User: The target is UPF0047 protein Rv2556c from Mycobacterium tuberculosis.

Target sequence: MDTDVLDVDTARRRIVDLTDAVRAFCTAHDDGLCNVFVPHATAGVAIIETGAGSDEDLVDTLVRLLPRDDRYRHAHGSYGHGADHLLPAFVAPSVTVPVSGGQPLLGTWQSIVLVDLNQDNPRRSVRLSFVEG

Starting minibinder: QVTITRRFDSPDAAEAYARRFARFLRSQPGAGSPVTVFRDRDVYYIEFGDTLYVFRRARRRRRQ

In silico complex, binder last:
Amino acid sequence: MDTDVLDVDTARRRIVDLTDAVRAFCTAHDDGLCNVFVPHATAGVAIIETGAGSDEDLVDTLVRLLPRDDRYRHAHGSYGHGADHLLPAFVAPSVTVPVSGGQPLLGTWQSIVLVDLNQDNPRRSVRLSFVEG
Amino acid sequence: QVTITRRFDSPDAAEAYARRFARFLRSQPGAGSPVTVFRDRDVYYIEFGDTLYVFRRARRRRRQ
Repeated sequence: MDTDVLDVDTARRRIVDLTDAVRAFCTAHDDGLCNVFVPHATAGVAIIETGAGSDEDLVDTLVRLLPRDDRYRHAHGSYGHGADHLLPAFVAPSVTVPVSGGQPLLGTWQSIVLVDLNQDNPRRSVRLSFVEG
Repeated sequence: QVTITRRFDSPDAAEAYARRFARFLRSQPGAGSPVTVFRDRDVYYIEFGDTLYVFRRARRRRRQ
């Protein structure tokens, strides 16, 4: 299994497009599966259309579901930080995409994005792993 | 600005990957953004769109 680690400074953006980095990683391979994993309790990975409003709608929807306030039993960190710990239950910490001829088989409007609503830490690790097959 | 950093075992590996990554970005169909490559010492930078890609040597663990 081949693994690359990306260190991402999100600049506090809630959606960060990883697609070009994933495509570049896959060019070193042929056929198989590419896994994208965020080893953080407070972030997730999704495949979504970007640039046409769905990315903004996703953020708005998540904020509505997970209000940043004092309702959570998890009271470690900043005000409302407990919402950040629930995010991975709604947006999973990983995606896996099939790869053929060194190219992830993404549809035209599919981008692989880091989803991160955390305001305390803009620095995130993202692990790219390739399994031949 | 979003920054995405990859770390390598050596400066030569970082340079080689940076050159390959720049070629990859330039080969993408419909790429409207310029690919700007620059270097500071053994660190390679590529600007593309609103993202800065950084390719550098990994920090060595301290001995002892």

Advisor: Every structure and binding change here comes from computational prediction, not measurement.

User: How does V2P/T3I/F24M/Q28I alter the way the binder recognises the target?

Advisor: Predicted recognition is about the same, so the starting design remains the reference. Binder P2 rests against target T10, R13 and V16, as valine does. In the first strand, I3 keeps the backbone hydrogen bond to target D9, which needs no particular side chain. On the binder's helix, flexible M24 covers target R23, A24 and T27 like phenylalanine and also reaches D20. Position 28 trades a faint contact with target R23 for one with D20.

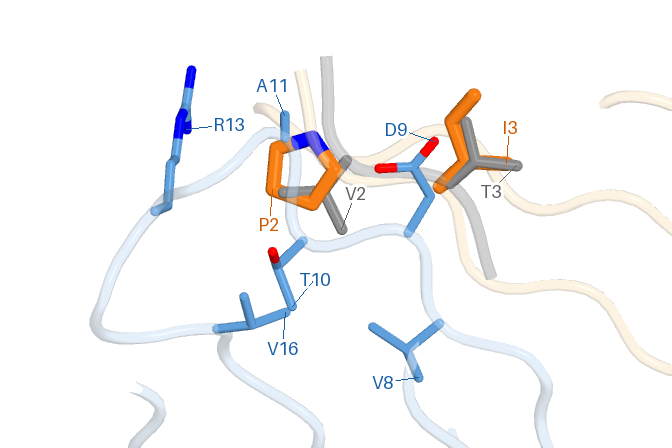
V2P and T3I beside target D9, T10, R13 and V16, with old side chains gray, new ones orange and target residues blue. Here and below, any dashes link polar atoms that lie close in one sampled model; the text goes by what most predictions agree on, which may be fewer bonds.

User: What does Q1L/T5Y/Y53R do to binding?

Advisor: It greatly weakens predicted binding. In the reference, binder Q1 grazes target D9 and A11, T5 pairs its backbone with target D7, and Y53, in the fourth strand, brushes target D20. The variant cannot be placed reliably on the target, so its contacts cannot tell us which replacement is responsible.

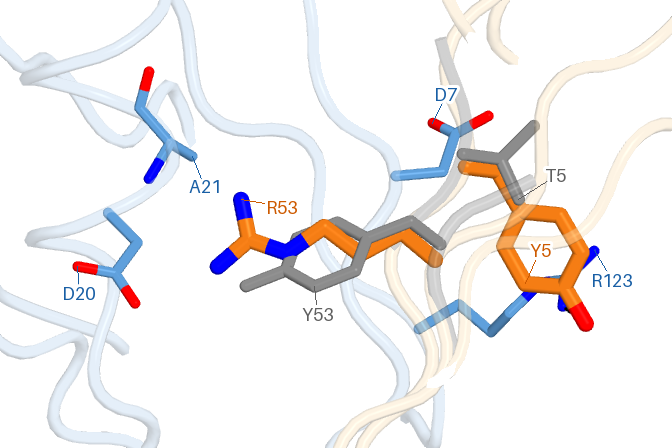
T5Y and Y53R with target D7, D20, A21 and R123.

User: Is binding enhanced in the I4N/F24D/D50Q variant?

Advisor: No, it is predicted to be sharply diminished, and no dependable binding arrangement emerges. In the reference, binder I4 lies against target L6 and V8, F24 covers target R23, A24 and T27, and loop residue D50 forms a salt bridge with target R13. Making two hydrophobic residues polar while neutralising that charge plausibly undermines all three patches, though their shares cannot be separated.

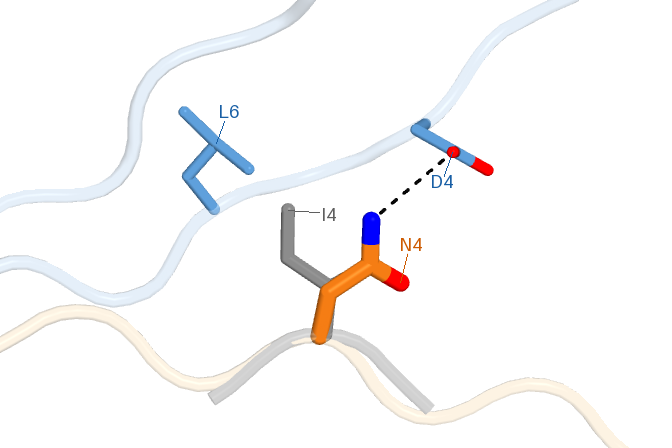
I4N with target D4 and L6.

User: After Q1G/V2P/R6K/R57D, does binding go down?

Advisor: No, it stays level in the prediction. In the binder's first strand, K6 preserves arginine's positive charge, its salt bridge to target D4 and its contact with target L6. Binder P2 again substitutes for valine, G1 only skims the target, and position 57 has no lasting contact either way. Binder Q28 gains a hydrogen bond to target R23, while binder R7 approaches the like-charged target R123.

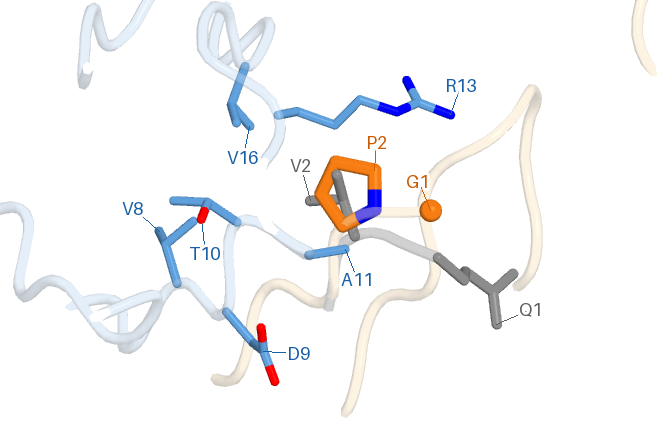
V2P and Q1G near target T10, A11, R13 and V16.

User: Is Y17I/L25K/D50A worth pursuing for binding?

Advisor: No, it is expected to bind far worse, and its placement is too uncertain to read new contacts. On the reference helix, Y17 lightly meets target D4, A24 and F25, and L25 sits against target D20. Lysine might seem suited to that aspartate, but it sacrifices leucine's hydrophobic bulk, while D50A removes the charge that pairs with target R13. Any of the three could contribute.

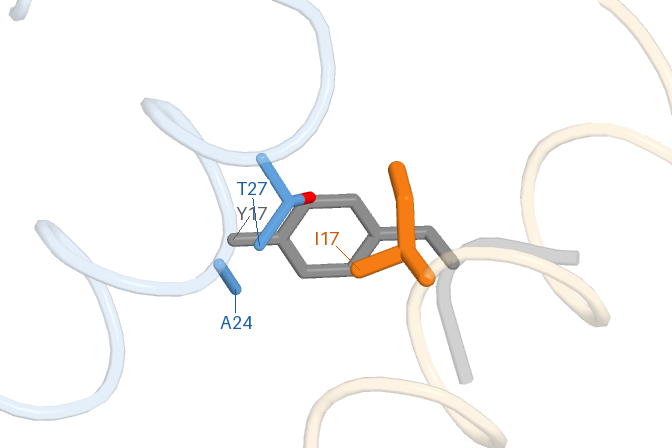
Y17I with target A24 and T27.

User: Does T5Y/R6A/F48H/D50E make this a better or a worse binder?

Advisor: A far worse binder, by prediction. Binder Y5 keeps the backbone bond to target D7, E50 preserves the salt bridge to target R13, and position 48 still only grazes target D20. However, A6 loses arginine's salt bridge to target D4 and most of its contact with target L6. Binder R7 also loses its bridge to target D7, and F24 slips from target A24 and T27 toward D20. Truncating position 6 is a plausible cause, but it is not isolated.

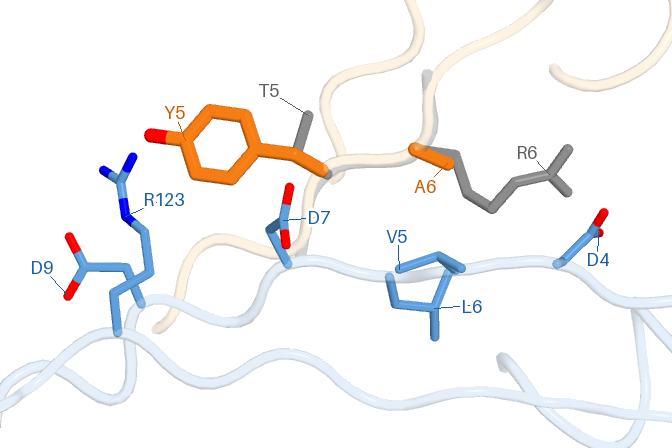
T5Y and R6A beside target D4, V5, L6 and D7.

User: How does T5Y/R20H/F48R alter recognition?

Advisor: Modelled recognition is essentially unchanged. Binder Y5 adds side-chain contact with target D7, H20 on the helix hydrogen-bonds to target T27, and R48 in the third strand forms a salt bridge with target D20. The old residues at 20 and 48 make only glancing contact, so the new polar bonds may just repay the cost of displacing water. T5Y is evidently tolerable in this combination.

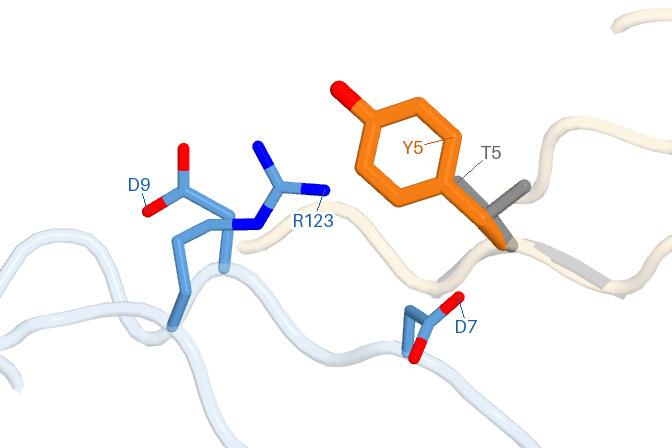
T5Y with target D7, D9 and R123.

User: What does V2P/R57D do to binding?

Advisor: Nothing notable; computed binding holds steady. Binder P2 keeps valine's contacts with target T10, R13 and V16, and position 57, in the fourth strand, stays off the interface. Binder R61 gains a salt bridge to target D7, but it and binder R7 lie near the positive target R123, which may offset that attraction.

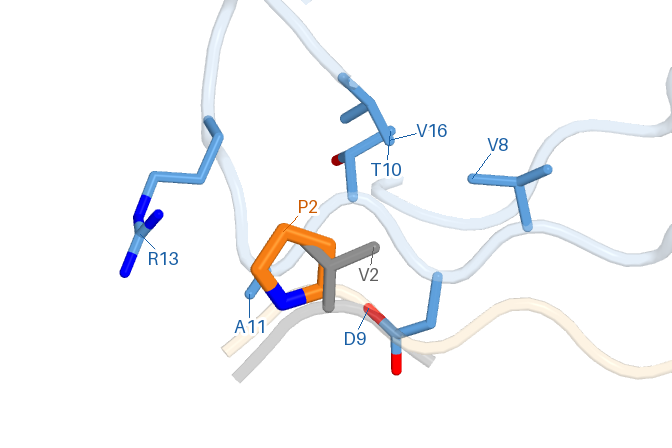
V2P beside target T10, R13 and V16.

User: Does Q1I/R6S/F21K enhance binding?

Advisor: No, predicted binding is greatly diminished, and the binder sits differently. Binder I1 loses glutamine's light contacts. S6 hydrogen-bonds to the backbone of target D20 and A21, away from arginine's partners, target D4 and L6. On the helix, K21 pairs with target D20, whereas phenylalanine leans on target A24. Losing large side chains at 6 and 21 may dislodge the original arrangement, and the new polar bonds do not compensate.

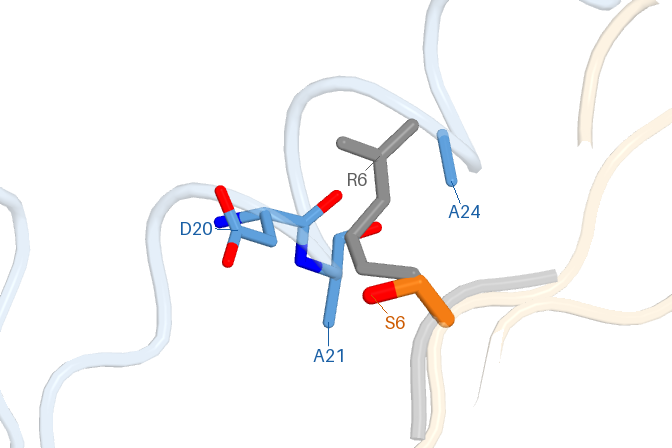
R6S with target D20, A21 and A24.

User: Does binding go down after F24E/L25V?

Advisor: Yes, predicted binding falls steeply. Binder F24 spreads across R23, A24 and T27 of the target helix, whereas E24 merely brushes target R23 and Q103. The smaller V25 still meets target D20, and binder Y17 and F21 gain contacts without rescuing the design. Lost nonpolar coverage at 24 seems the likeliest explanation, although valine also suits a helix less well than leucine.

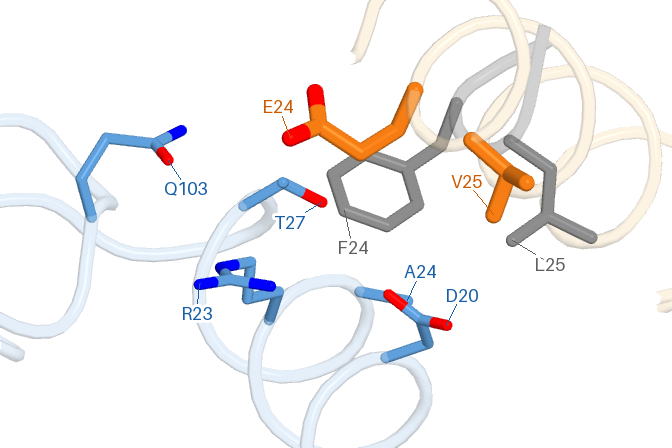
F24E and L25V with target D20, R23, A24, T27 and Q103.

User: Is R6Y/Q28E worth pursuing?

Advisor: Yes, it is predicted to bind better and becomes the reference. Binder Y6 gives up the salt bridge to target D4 but stays against target L6, a suitable neighbour for an aromatic ring. Binder Y17 now hydrogen-bonds to target D4, and binder R20 to the backbone of target A24. On the helix, E28 turns a faint contact with target R23 into a salt bridge, despite the negative target D20 nearby. Either replacement, or both, could supply the gain.

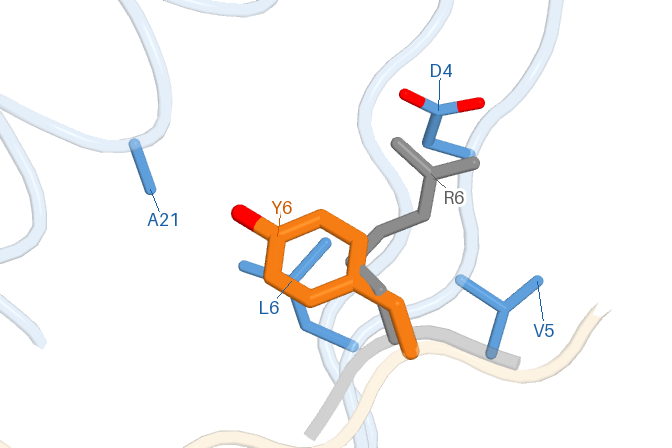
R6Y among target D4, V5, L6 and A21.

User: How does adding V2P/T3I alter recognition?

Advisor: Predicted recognition is about the same, so the reference stands. Binder P2 touches the same target residues as valine, and I3 retains the backbone bond to target D9. Elsewhere, binder E28 settles against target R23, and contact with target D20 passes from binder F24 to F48.

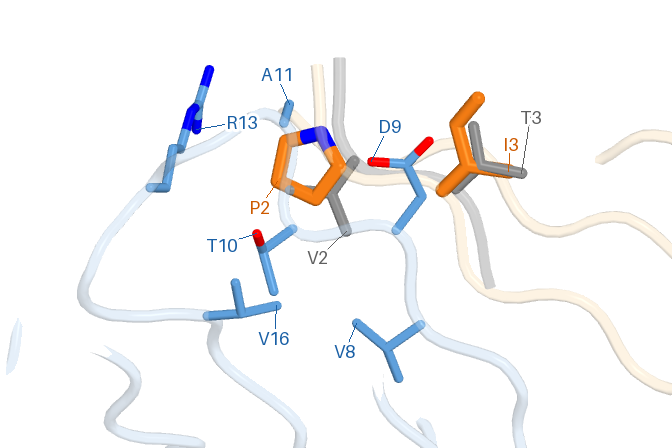
V2P and T3I with target D9, T10, R13 and V16.

User: What does V2P/P29Y/R41G do to binding?

Advisor: It slightly strengthens predicted binding, and all three replacements enter the reference. Binder P29 has no lasting contact, but Y29 reaches from the helix to lie against target D20 and hydrogen-bond with target D20 and R23. Binder E28 also loses its close approach to that aspartate. P2 keeps the familiar contacts and loop position 41 stays off the interface, so tyrosine is the likeliest contributor, though it is not tested alone.

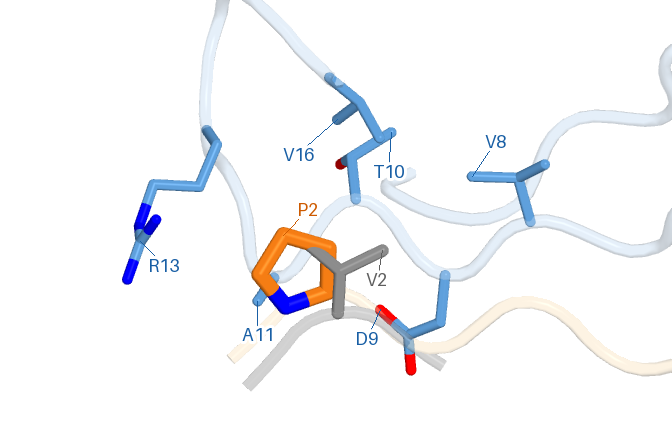
V2P near target T10, R13 and V16.

User: Is binding enhanced by P2V/Y6K?

Advisor: No, it is slightly diminished in the prediction, and neither replacement is kept. Binder V2 matches proline's contacts. K6 restores a salt bridge to target D4, but binder Y17 loses its hold on that residue and binder R20 loses its bond to target A24. This suggests that tyrosine at 6 helps partly by letting the helix engage the target.

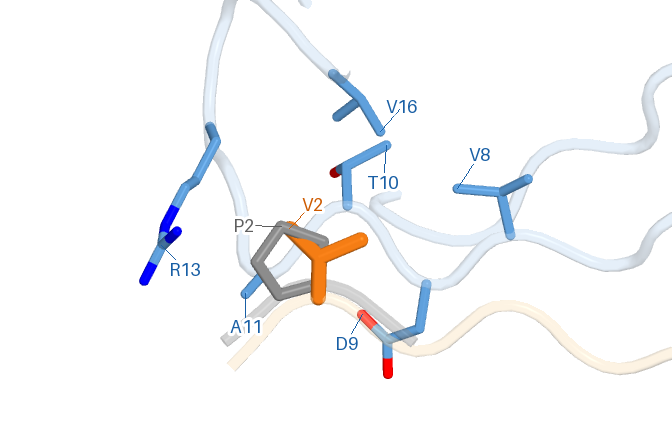
P2V beside target T10, R13 and V16.

User: After T3I/F24M/S33A/T36R, does binding go down?

Advisor: No, computed binding rises slightly, making this the reference. Binder M24 retains phenylalanine's contacts with target R23, A24 and T27 and also meets D20, while I3 keeps the backbone bond to target D9. Loop position 33 and second-strand position 36 have no persistent target contact before or after. Methionine may fit the target helix a little better, but T3I and F24M also appear in the neutral first trial, so the cause is uncertain.

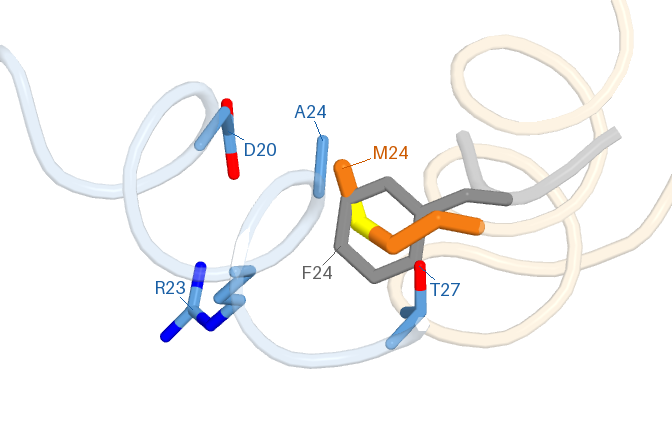
F24M with target D20, R23, A24 and T27.

User: Does I3R/R7H/Y17K make a better or a worse binder?

Advisor: Neither; predicted binding stays comparable, and the reference is retained. Binder R3 keeps the backbone bond to target D9. H7 exchanges a salt bridge with target D7 for a hydrogen bond, while K17 replaces tyrosine's hydrogen bond and close fit to target D4 with a salt bridge. Binder R20 loses its bonds to target A24 and T27. These changes may roughly cancel.

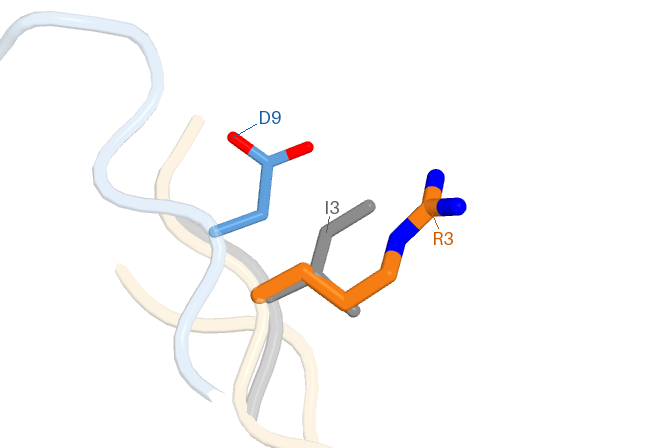
I3R beside target D9.

User: Which design is best overall?

Advisor: The one carrying V2P/T3I/R6Y/F24M/Q28E/P29Y/S33A/T36R/R41G, which has a confidently modelled interface and is predicted to bind far better than the start.

Final sequence: QPIITYRFDSPDAAEAYARRFARMLRSEYGAGAPVRVFRDGDVYYIEFGDTLYVFRRARRRRRQ

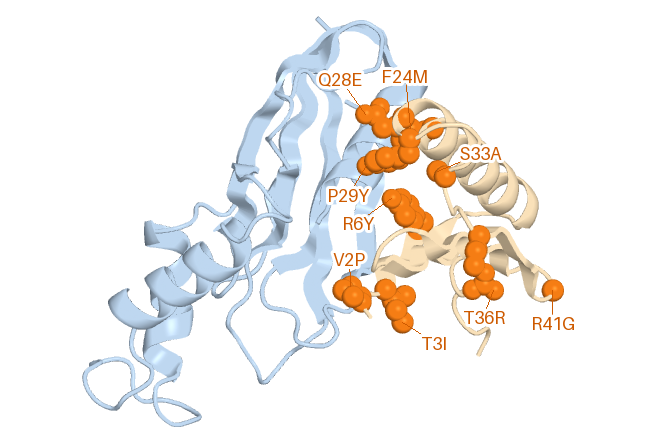
The whole final complex, with the target pale blue, the binder pale orange and side chains that differ from the start as orange spheres.

User: What does this target want from a binder?

Advisor: The predictions favor a strand paired with the target's strand and a helix covering its helix. Binder positions 3 and 5 bond through their backbones to target D9 and D7 and can accept different side chains. Valine or proline suits position 2, hydrophobic I4 fits target L6 and V8, and tyrosine appears preferable at 6, with arginine or lysine workable. Polar side chains at 7 and 17 engage target D7 and D4, and an acid at 50 pairs with target R13.

On the binder's helix, the favored designs keep sizeable nonpolar residues: F21, methionine or phenylalanine at 24, and L25. Beside them, E28 pairs with target R23, and Y29 hydrogen-bonds to target D20 and R23.

The predictions argue against small residues at 6, a polar residue at 4, charges at 21, 24 or 25, and loss of the acid at 50, although each warning comes from combined replacements. An added salt bridge does not reliably improve predicted binding, especially when it costs nonpolar contact.